Side-chain replacements in a minibinder against a Jiangella MarR-family regulator

Target, a MarR-family DNA-binding transcriptional regulator from Jiangella: MNPPPDPLVAAIRTTIRLARLAQQVCDDGGLTLPQYRGLSILVDDRRRAHEIATYTSTSRPAIASLTSGLERMGLIERTTAETDRRGVYYTATEKGRQVVAEIDATMAAKFTKVLGENTALLHPLASDQIEAALDAQLAHDFGPE

Starting minibinder, 77 residues: SPEEEAAQEALMQANLEEGRAILQERGLLEQAENDEELRDFIFDFYVELHVQAIDGPPDADPREVAEAVLEEMLAAQ

Modelled complex:
Amino acid sequence: MNPPPDPLVAAIRTTIRLARLAQQVCDDGGLTLPQYRGLSILVDDRRRAHEIATYTSTSRPAIASLTSGLERMGLIERTTAETDRRGVYYTATEKGRQVVAEIDATMAAKFTKVLGENTALLHPLASDQIEAALDAQLAHDFGPE
Amino acid sequence: SPEEEAAQEALMQANLEEGRAILQERGLLEQAENDEELRDFIFDFYVELHVQAIDGPPDADPREVAEAVLEEMLAAQ
């Protein structure tokens, strides 16, 4: 008889299964998971390509495909900034903002249906401390050397 | 087709090679060794060169594409 997995390991495996569910929602909504993730941070603020690549953990060719695809769908556009005279910035269009909002609502509805009252167990994940730790890890892995 | 995909990949690689050559000729690769902002700019420049291979004219000259992208990204707006 095998011992049960470490509770932390079991929780991590559950998180992976939840991420697969989120990916399915994105796919059904017409976006890959990286496209949804890249678009969602462009709703918050304009970004340059390297910022999107770091957040989505994707390569240069993949970011080029991602931004070209989103632009072709009318979900993002190129802009320039008044205070930064070089580079290319991306922002979400109004259509892009609506697509993110629709996927967010569908994810919330799907997770509520699947988890029922256990959905409340996810609320502590919306934590500034958790987000800061994840941002620091991304900066370590993909930021400046 | 496999031939078309290989040709498009070759165009992407040619754009990157010319882009790197231009950066080297201007001393920007050497300067980037000690300039994080310039390293980020170069990353963005290479991404734009990939975008041009996907969305731009298929018969464009890679050197001209790379120079135009760099000039546009350096230009004031």
């Amino acid at each position: 008889m095998n011992p049960p997995p470490d509770p932390l390991v079991a929780a991590i495996r559950t998180t992976i299964r939840l991420a697969r569910l989120a990916q399915q929602v994105c796919d059904d909504g017409g976006l890959t998971l990286p496209q949804y993730r890249g678009l969602s941070i462009l709703v918050d603020d304009r970004r340059r390509a390297h910022e999107i690549a770091t957040y989505t953990s994707t390569s240069r060719p993949a970011i080029a495909s991602l931004t070209s695809g989103l632009e072709r769908m009318g979900l993002i556009e190129r802009t320039t900034a008044e205070t930064d005279r070089r580079g290319v910035y991306y922002t979400a269009t109004e259509k892009g903002r609506q697509v993110v909002a629709e996927i967010d609502a569908t994810m919330a509805a799907k997770f509520t249906k699947v988890l029922g009252e256990n959905t409340a167990l996810l609320h502590p994940l919306a934590s500034d401390q958790i987000e800061a730790a994840l941002d620091a890890q991304l900066a370590h892995d993909f930021g400046p050397e | 087709s496999p031939e078309e995909e290989a040709a498009q990949e070759a165009l992407m690689q040619a754009n990157l090679e010319e882009g790197r050559a231009i950066l080297q000729e201007r001393g920007l690769l050497e300067q980037a060794e000690n300039d994080e902002e310039l390293r980020d700019f170069i990353f963005d420049f290479y991404v734009e060169l990939h975008v041009q291979a996907i969305d731009g004219p298929p018969d464009a000259d890679p050197r001209e594409v790379a120079e135009a992208v760099l000039e546009e990204m350096l230009a004031a707006q």

Binder helix 3 initially lay across a helical target surface that included A49, H50, R60 and A64, and reached strand residues R78 and Y90. The binder's C-terminal end met the target loop around R85–G87. All structures and binding changes described here were computed, not measured experimentally. Each mutant was made from, and compared with, the baseline, meaning the best design up to that point.

1. The binder replacements D44S and D55N were predicted to impair binding severely. D44 had hydrogen-bonded to the backbone and side chain of target H50, while D55 had formed a hydrogen bond with target S68 and a salt bridge with R72. The mutant could not be placed reliably on the target, so either carboxylate, or both, may have anchored the helix.

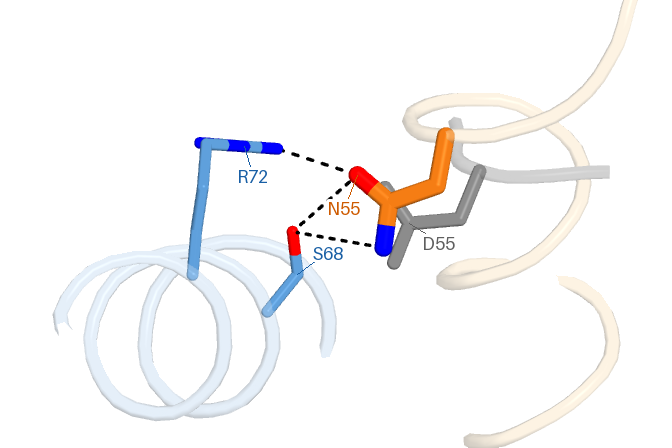
D55N near target S68 and R72, with the old side chain gray, the new one orange and target residues blue. In every panel, a dashed line is a polar contact in that particular model; the text counts only contacts that most of the models share.

2. F43W, Y46N and V47Y together left predicted binding about the same. W43 added contact with target A49, N46 stayed against target R60, and Y47 gained hydrogen bonds to target T67 and Y90. The binder shifted, and its D44 exchanged hydrogen bonds to target H50 for a salt bridge with target R48. Gains and losses may have cancelled, and the baseline stood.

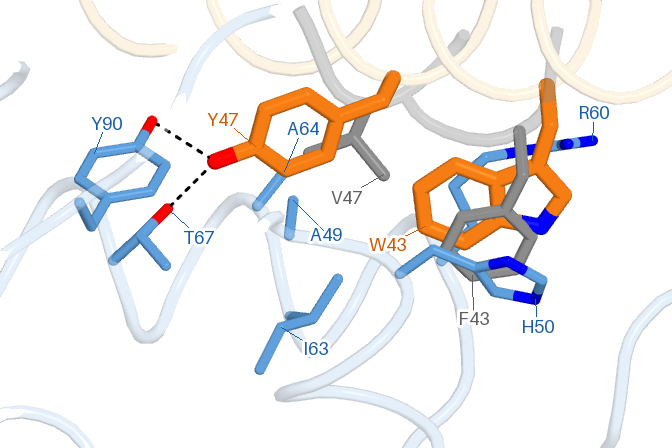
V47Y and F43W among target A49, H50, R60, I63, A64, T67 and Y90.

3. With F43I and I54F, the binder was predicted to bind far worse. F43 had rested against target H50, A53 and R60, and I54 against target A64; afterward, no dependable complex emerged. Branched isoleucine may have been a poor substitute for a flat ring, or phenylalanine too bulky at 54.

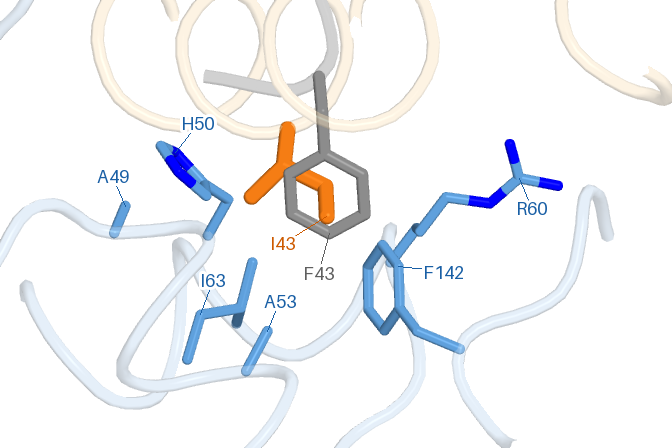
F43I beside target A49, H50, A53, R60, I63 and F142.

4. Combining E37Q, D40E and F43Y made little difference to predicted binding. The longer E40 formed a salt bridge with target R48, and Y43 preserved the ring's contacts while adding target P144. Position 37 lost a marginal contact with target R86, and binder V47 lost target I63. The replacements were not retained.

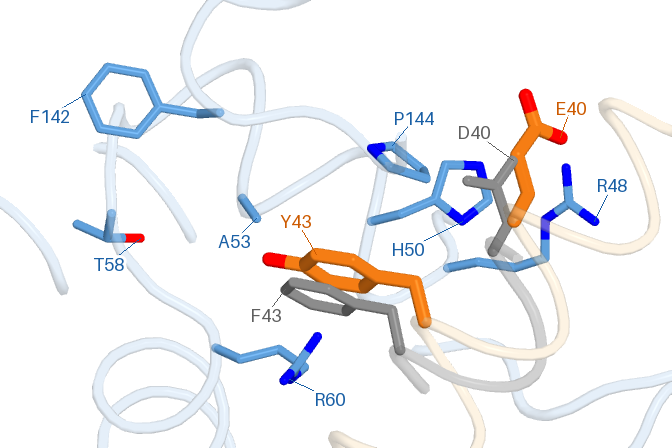
F43Y and D40E with target residues including R48, H50, A53, R60 and P144.

5. The L74Y mutant was predicted to bind about as well as the baseline. Leucine had grazed target R85 and R86, whereas tyrosine lay against R86. This closer loop contact apparently added little, and leucine stayed.

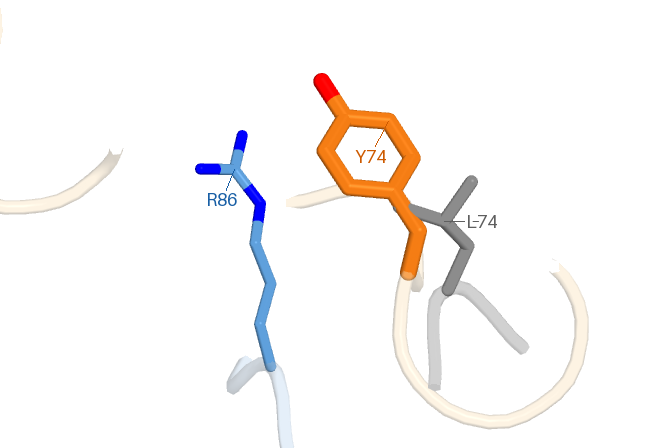
L74Y next to target R86.

6. E36A with V47S was essentially neutral for predicted binding and was not kept. A36 lost contact with target P144. V47 had nestled among target A49, R60, I63 and A64, while the smaller, polar serine only brushed that patch. The contacts did not explain why the lost packing cost so little.

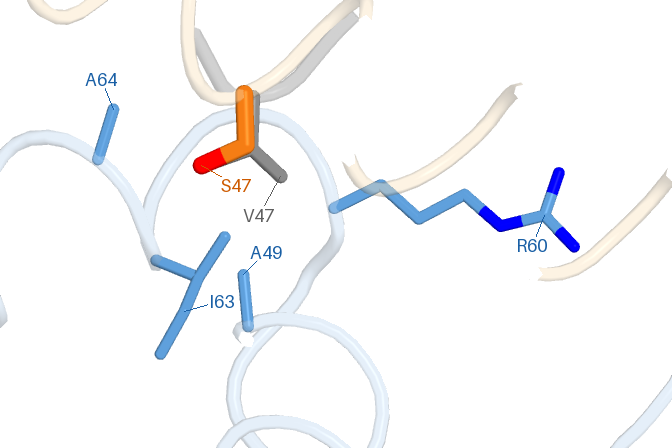
V47S facing target A49, R60, I63 and A64.

7. Y46E was predicted to improve binding. Tyrosine had lain against target R60; glutamate kept that contact and added a salt bridge, while binder H50 also came against R60. Pairing a carboxylate with the positively charged arginine probably accounted for the gain. This mutant became the baseline.

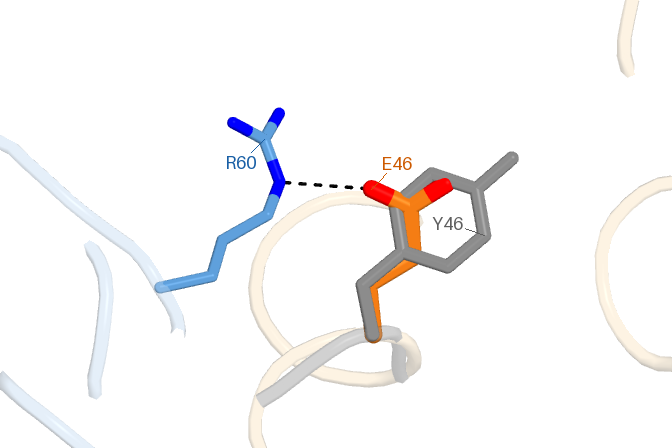
Y46E alongside target R60.

8. D40L, F43I and M73E were predicted to impair binding greatly. In the baseline, D40 hydrogen-bonded to target H50, F43 contacted target A49, H50, A53 and R60, and M73 made a backbone hydrogen bond with target G87. No credible binding geometry remained. The recurrence of F43I from mutant 3 cast suspicion on losing the ring, although neither mutant isolated it.

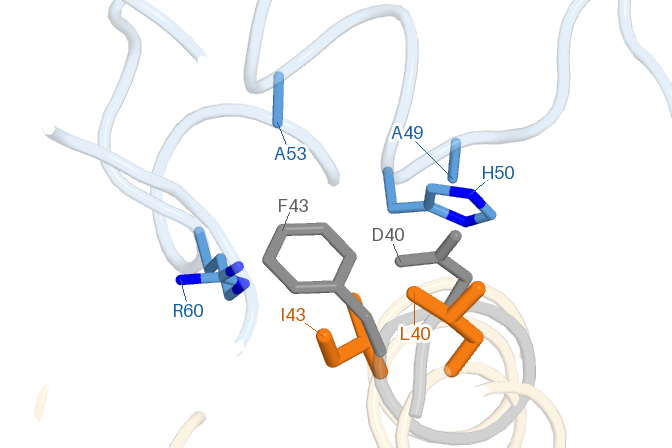
F43I and D40L near target A49, H50, A53 and R60.

9. The mutant carrying V51R and I54L was predicted to bind better. V51 had touched only target A64. The long arginine also reached target S68, hydrogen-bonded to T67 and Y90, and formed a salt bridge with E71, though it approached the target's like-charged R78. L54 kept contact with target A64 but lost S68. The new polar network seemed the likelier cause, but the replacements were not separated, and both were carried forward.

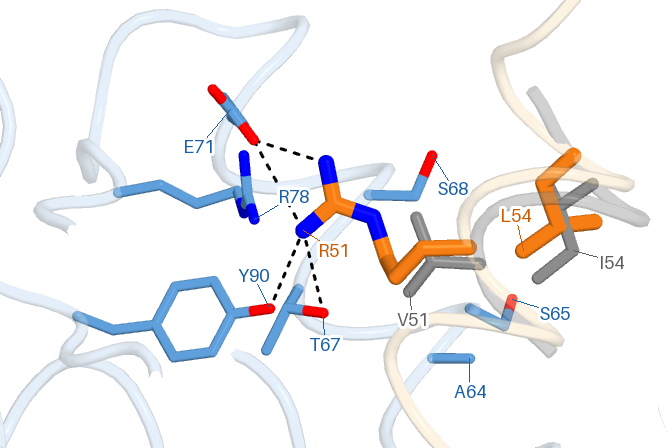
V51R and I54L with target A64, S65, T67, S68, E71, R78 and Y90.

10. Together, D40L, H50L and Q52E were predicted to improve binding, and all entered the baseline. L40 lay against target H50, as aspartate had. Binder L50 kept histidine's contacts with target P61 and A64 and added R60, while position 52 had no persistent contact before or after. Leucine may have suited the nonpolar proline, alanine and arginine stem, although no single replacement could be credited. D40L now looked less likely to have caused the loss in mutant 8.

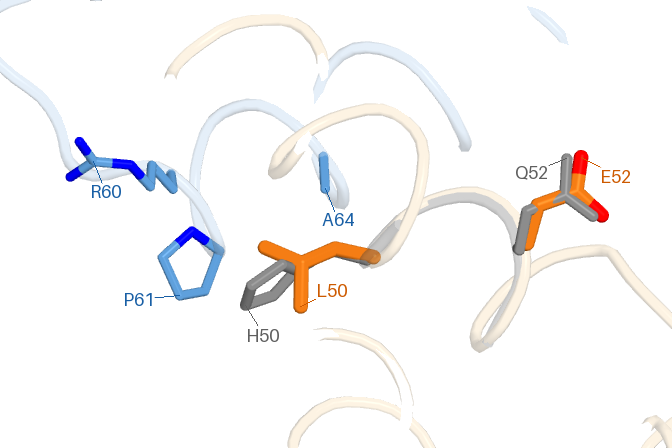
Binder H50L and Q52E with target R60, P61 and A64.

11. V47K alone was predicted to make binding far worse. Valine had sat among target A49, R60, I63 and A64, and the lysine mutant had no trustworthy placement. Because tyrosine and serine had been tolerated here in earlier combinations, the likely problem was a positive charge in a largely nonpolar patch beside R60, more than size or polarity.

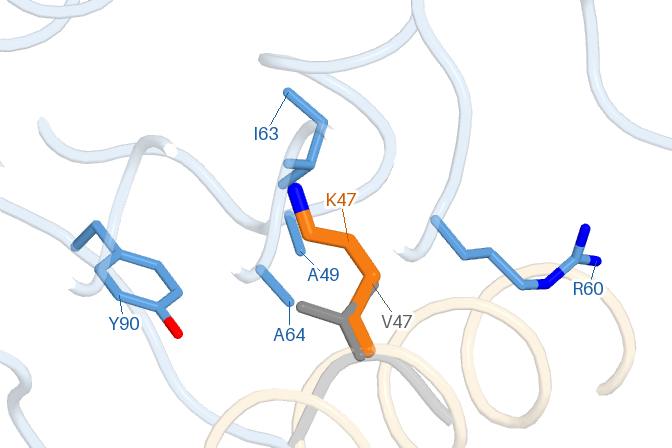
V47K overlaid on the earlier design's pose, with target A49, R60, I63, A64 and Y90.

12. A mutant combining D44T, L50F and L74I was predicted to bind much worse. D44 had supplied hydrogen bonds to target H50, L50 had covered target R60, P61 and A64, and L74 had skimmed target R86. The new complex was too uncertain to interpret. As in mutant 1, removing D44 was a plausible cause, although crowding by F50 or an effect of I74 remained possible.

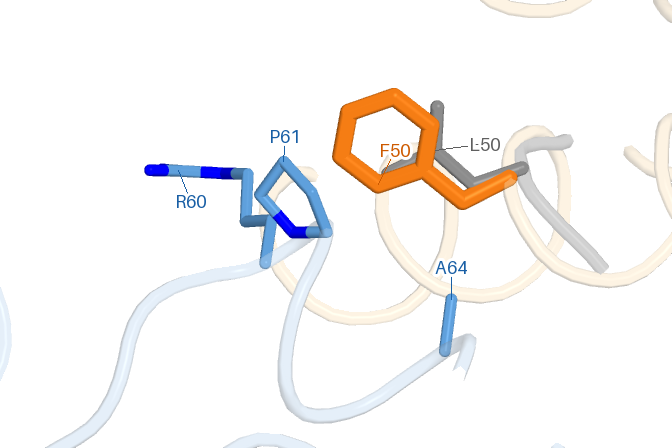
L50F superimposed on the earlier design's pose, beside target R60, P61 and A64.

13. E37W, M73E and A76L were predicted to impair binding. W37 gave up a salt bridge with target R48, and L76 lost contact with target T80. E73 paired with target R85, but the packing and backbone hydrogen bond to G87 disappeared. New contacts from binder Q8 and M12 around target P61 apparently did not compensate.

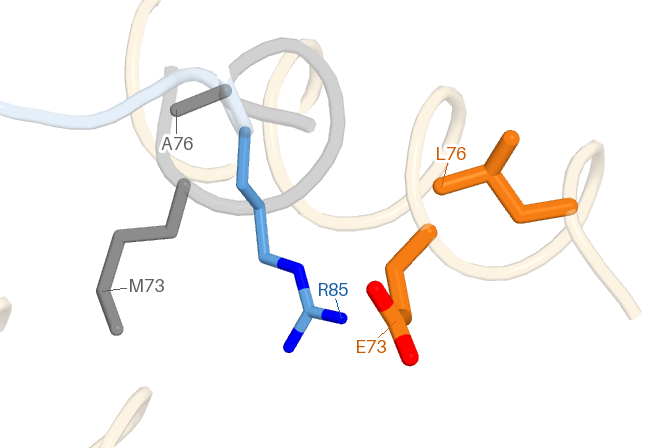
M73E and A76L near target R85, with the old binder overlaid on the new pose.

14. Q77H left predicted binding essentially unchanged. Glutamine had made backbone hydrogen bonds with target T83 and R85, whereas histidine leaned against target T80. The terminal residue seemed able to trade contacts at little cost, and the baseline stood.

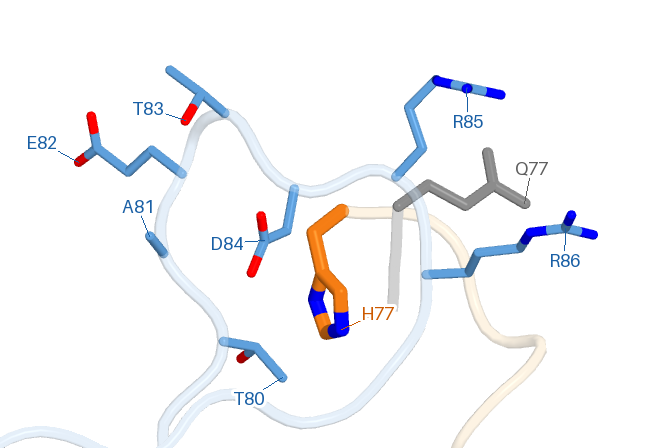
Q77H beside target residues T80 through R86.

15. With E37N and Q77S, the binder was predicted to bind much like the baseline. N37 lost the salt bridge to target R48, and S77 made only glancing contact with target T80–T83 in place of the backbone hydrogen bonds. Neither was adopted. Those interactions appeared dispensable, suggesting that the lost salt bridge alone did not explain mutant 13.

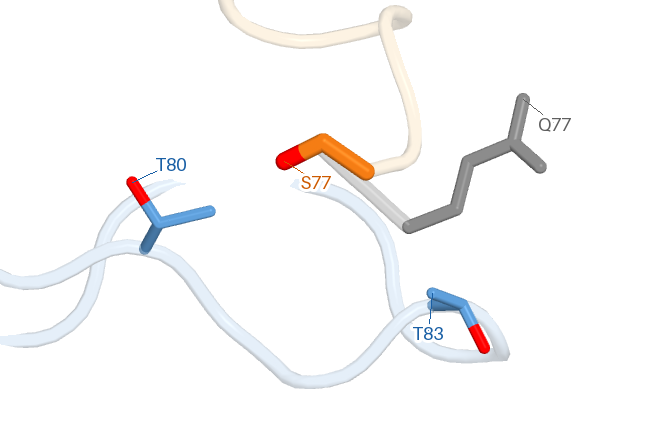
Q77S near target T80 and T83, with the old binder superimposed on the new pose.

16. E36G had no appreciable effect on predicted binding and was not kept. Glycine lost the contact with target P144, as alanine had in mutant 6, which suggested that this contact contributed little.

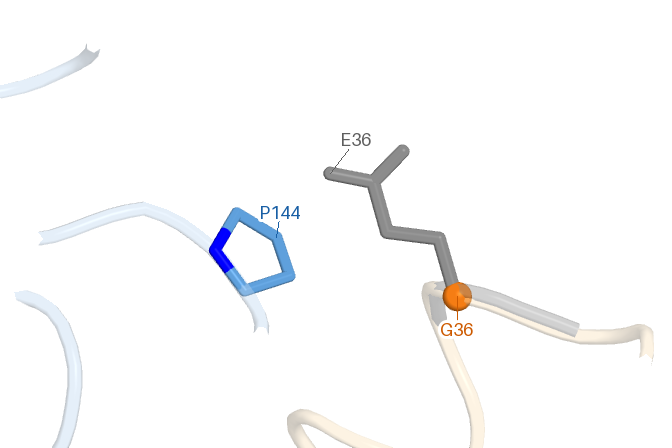
E36G and target P144.

The best design was mutant 10, which carried D40L, Y46E, H50L, V51R, Q52E and I54L. It had a confidently modelled interface and was predicted to bind far better than the starting design.

Final sequence: SPEEEAAQEALMQANLEEGRAILQERGLLEQAENDEELRLFIFDFEVELLREALDGPPDADPREVAEAVLEEMLAAQ

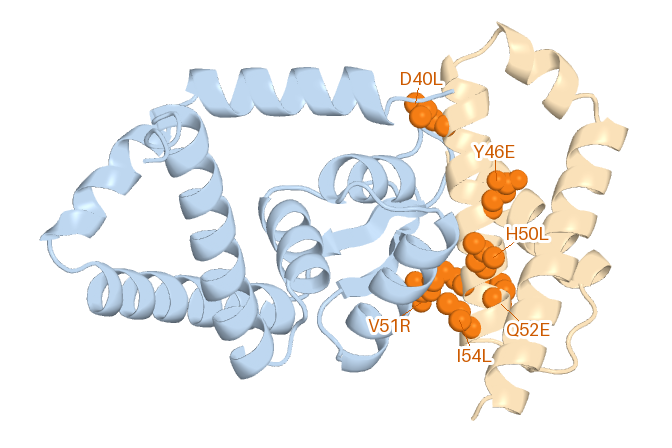
The whole final complex, with the target pale blue, the binder pale orange and side chains that differ from the start as orange spheres.

Overall, the predictions favored a helix with nonpolar side chains over the target's A49, P61 and A64 surface and complementary charges around it. The clearest evidence was for glutamate at binder position 46, opposite target R60. Arginine at 51, reaching target T67, E71 and Y90, and leucines at 40, 50 and 54 were favored as parts of combinations. Binder D44 at target H50 and binder D55 at target S68 and R72 appeared worth preserving, as did an aromatic ring at 43, though none was changed alone. Binder E48 engaged target R78 and Y90 but was never varied.

The predictions argued most directly against lysine at binder position 47, where uncharged residues were tolerated. They also disfavored combinations that placed isoleucine at 43, removed D44 or placed glutamate at 73. Changes at binder positions 36, 37, 74 and 77 brought no predicted gain, leaving packing and charge matching along helix 3 as the features most favored against this target.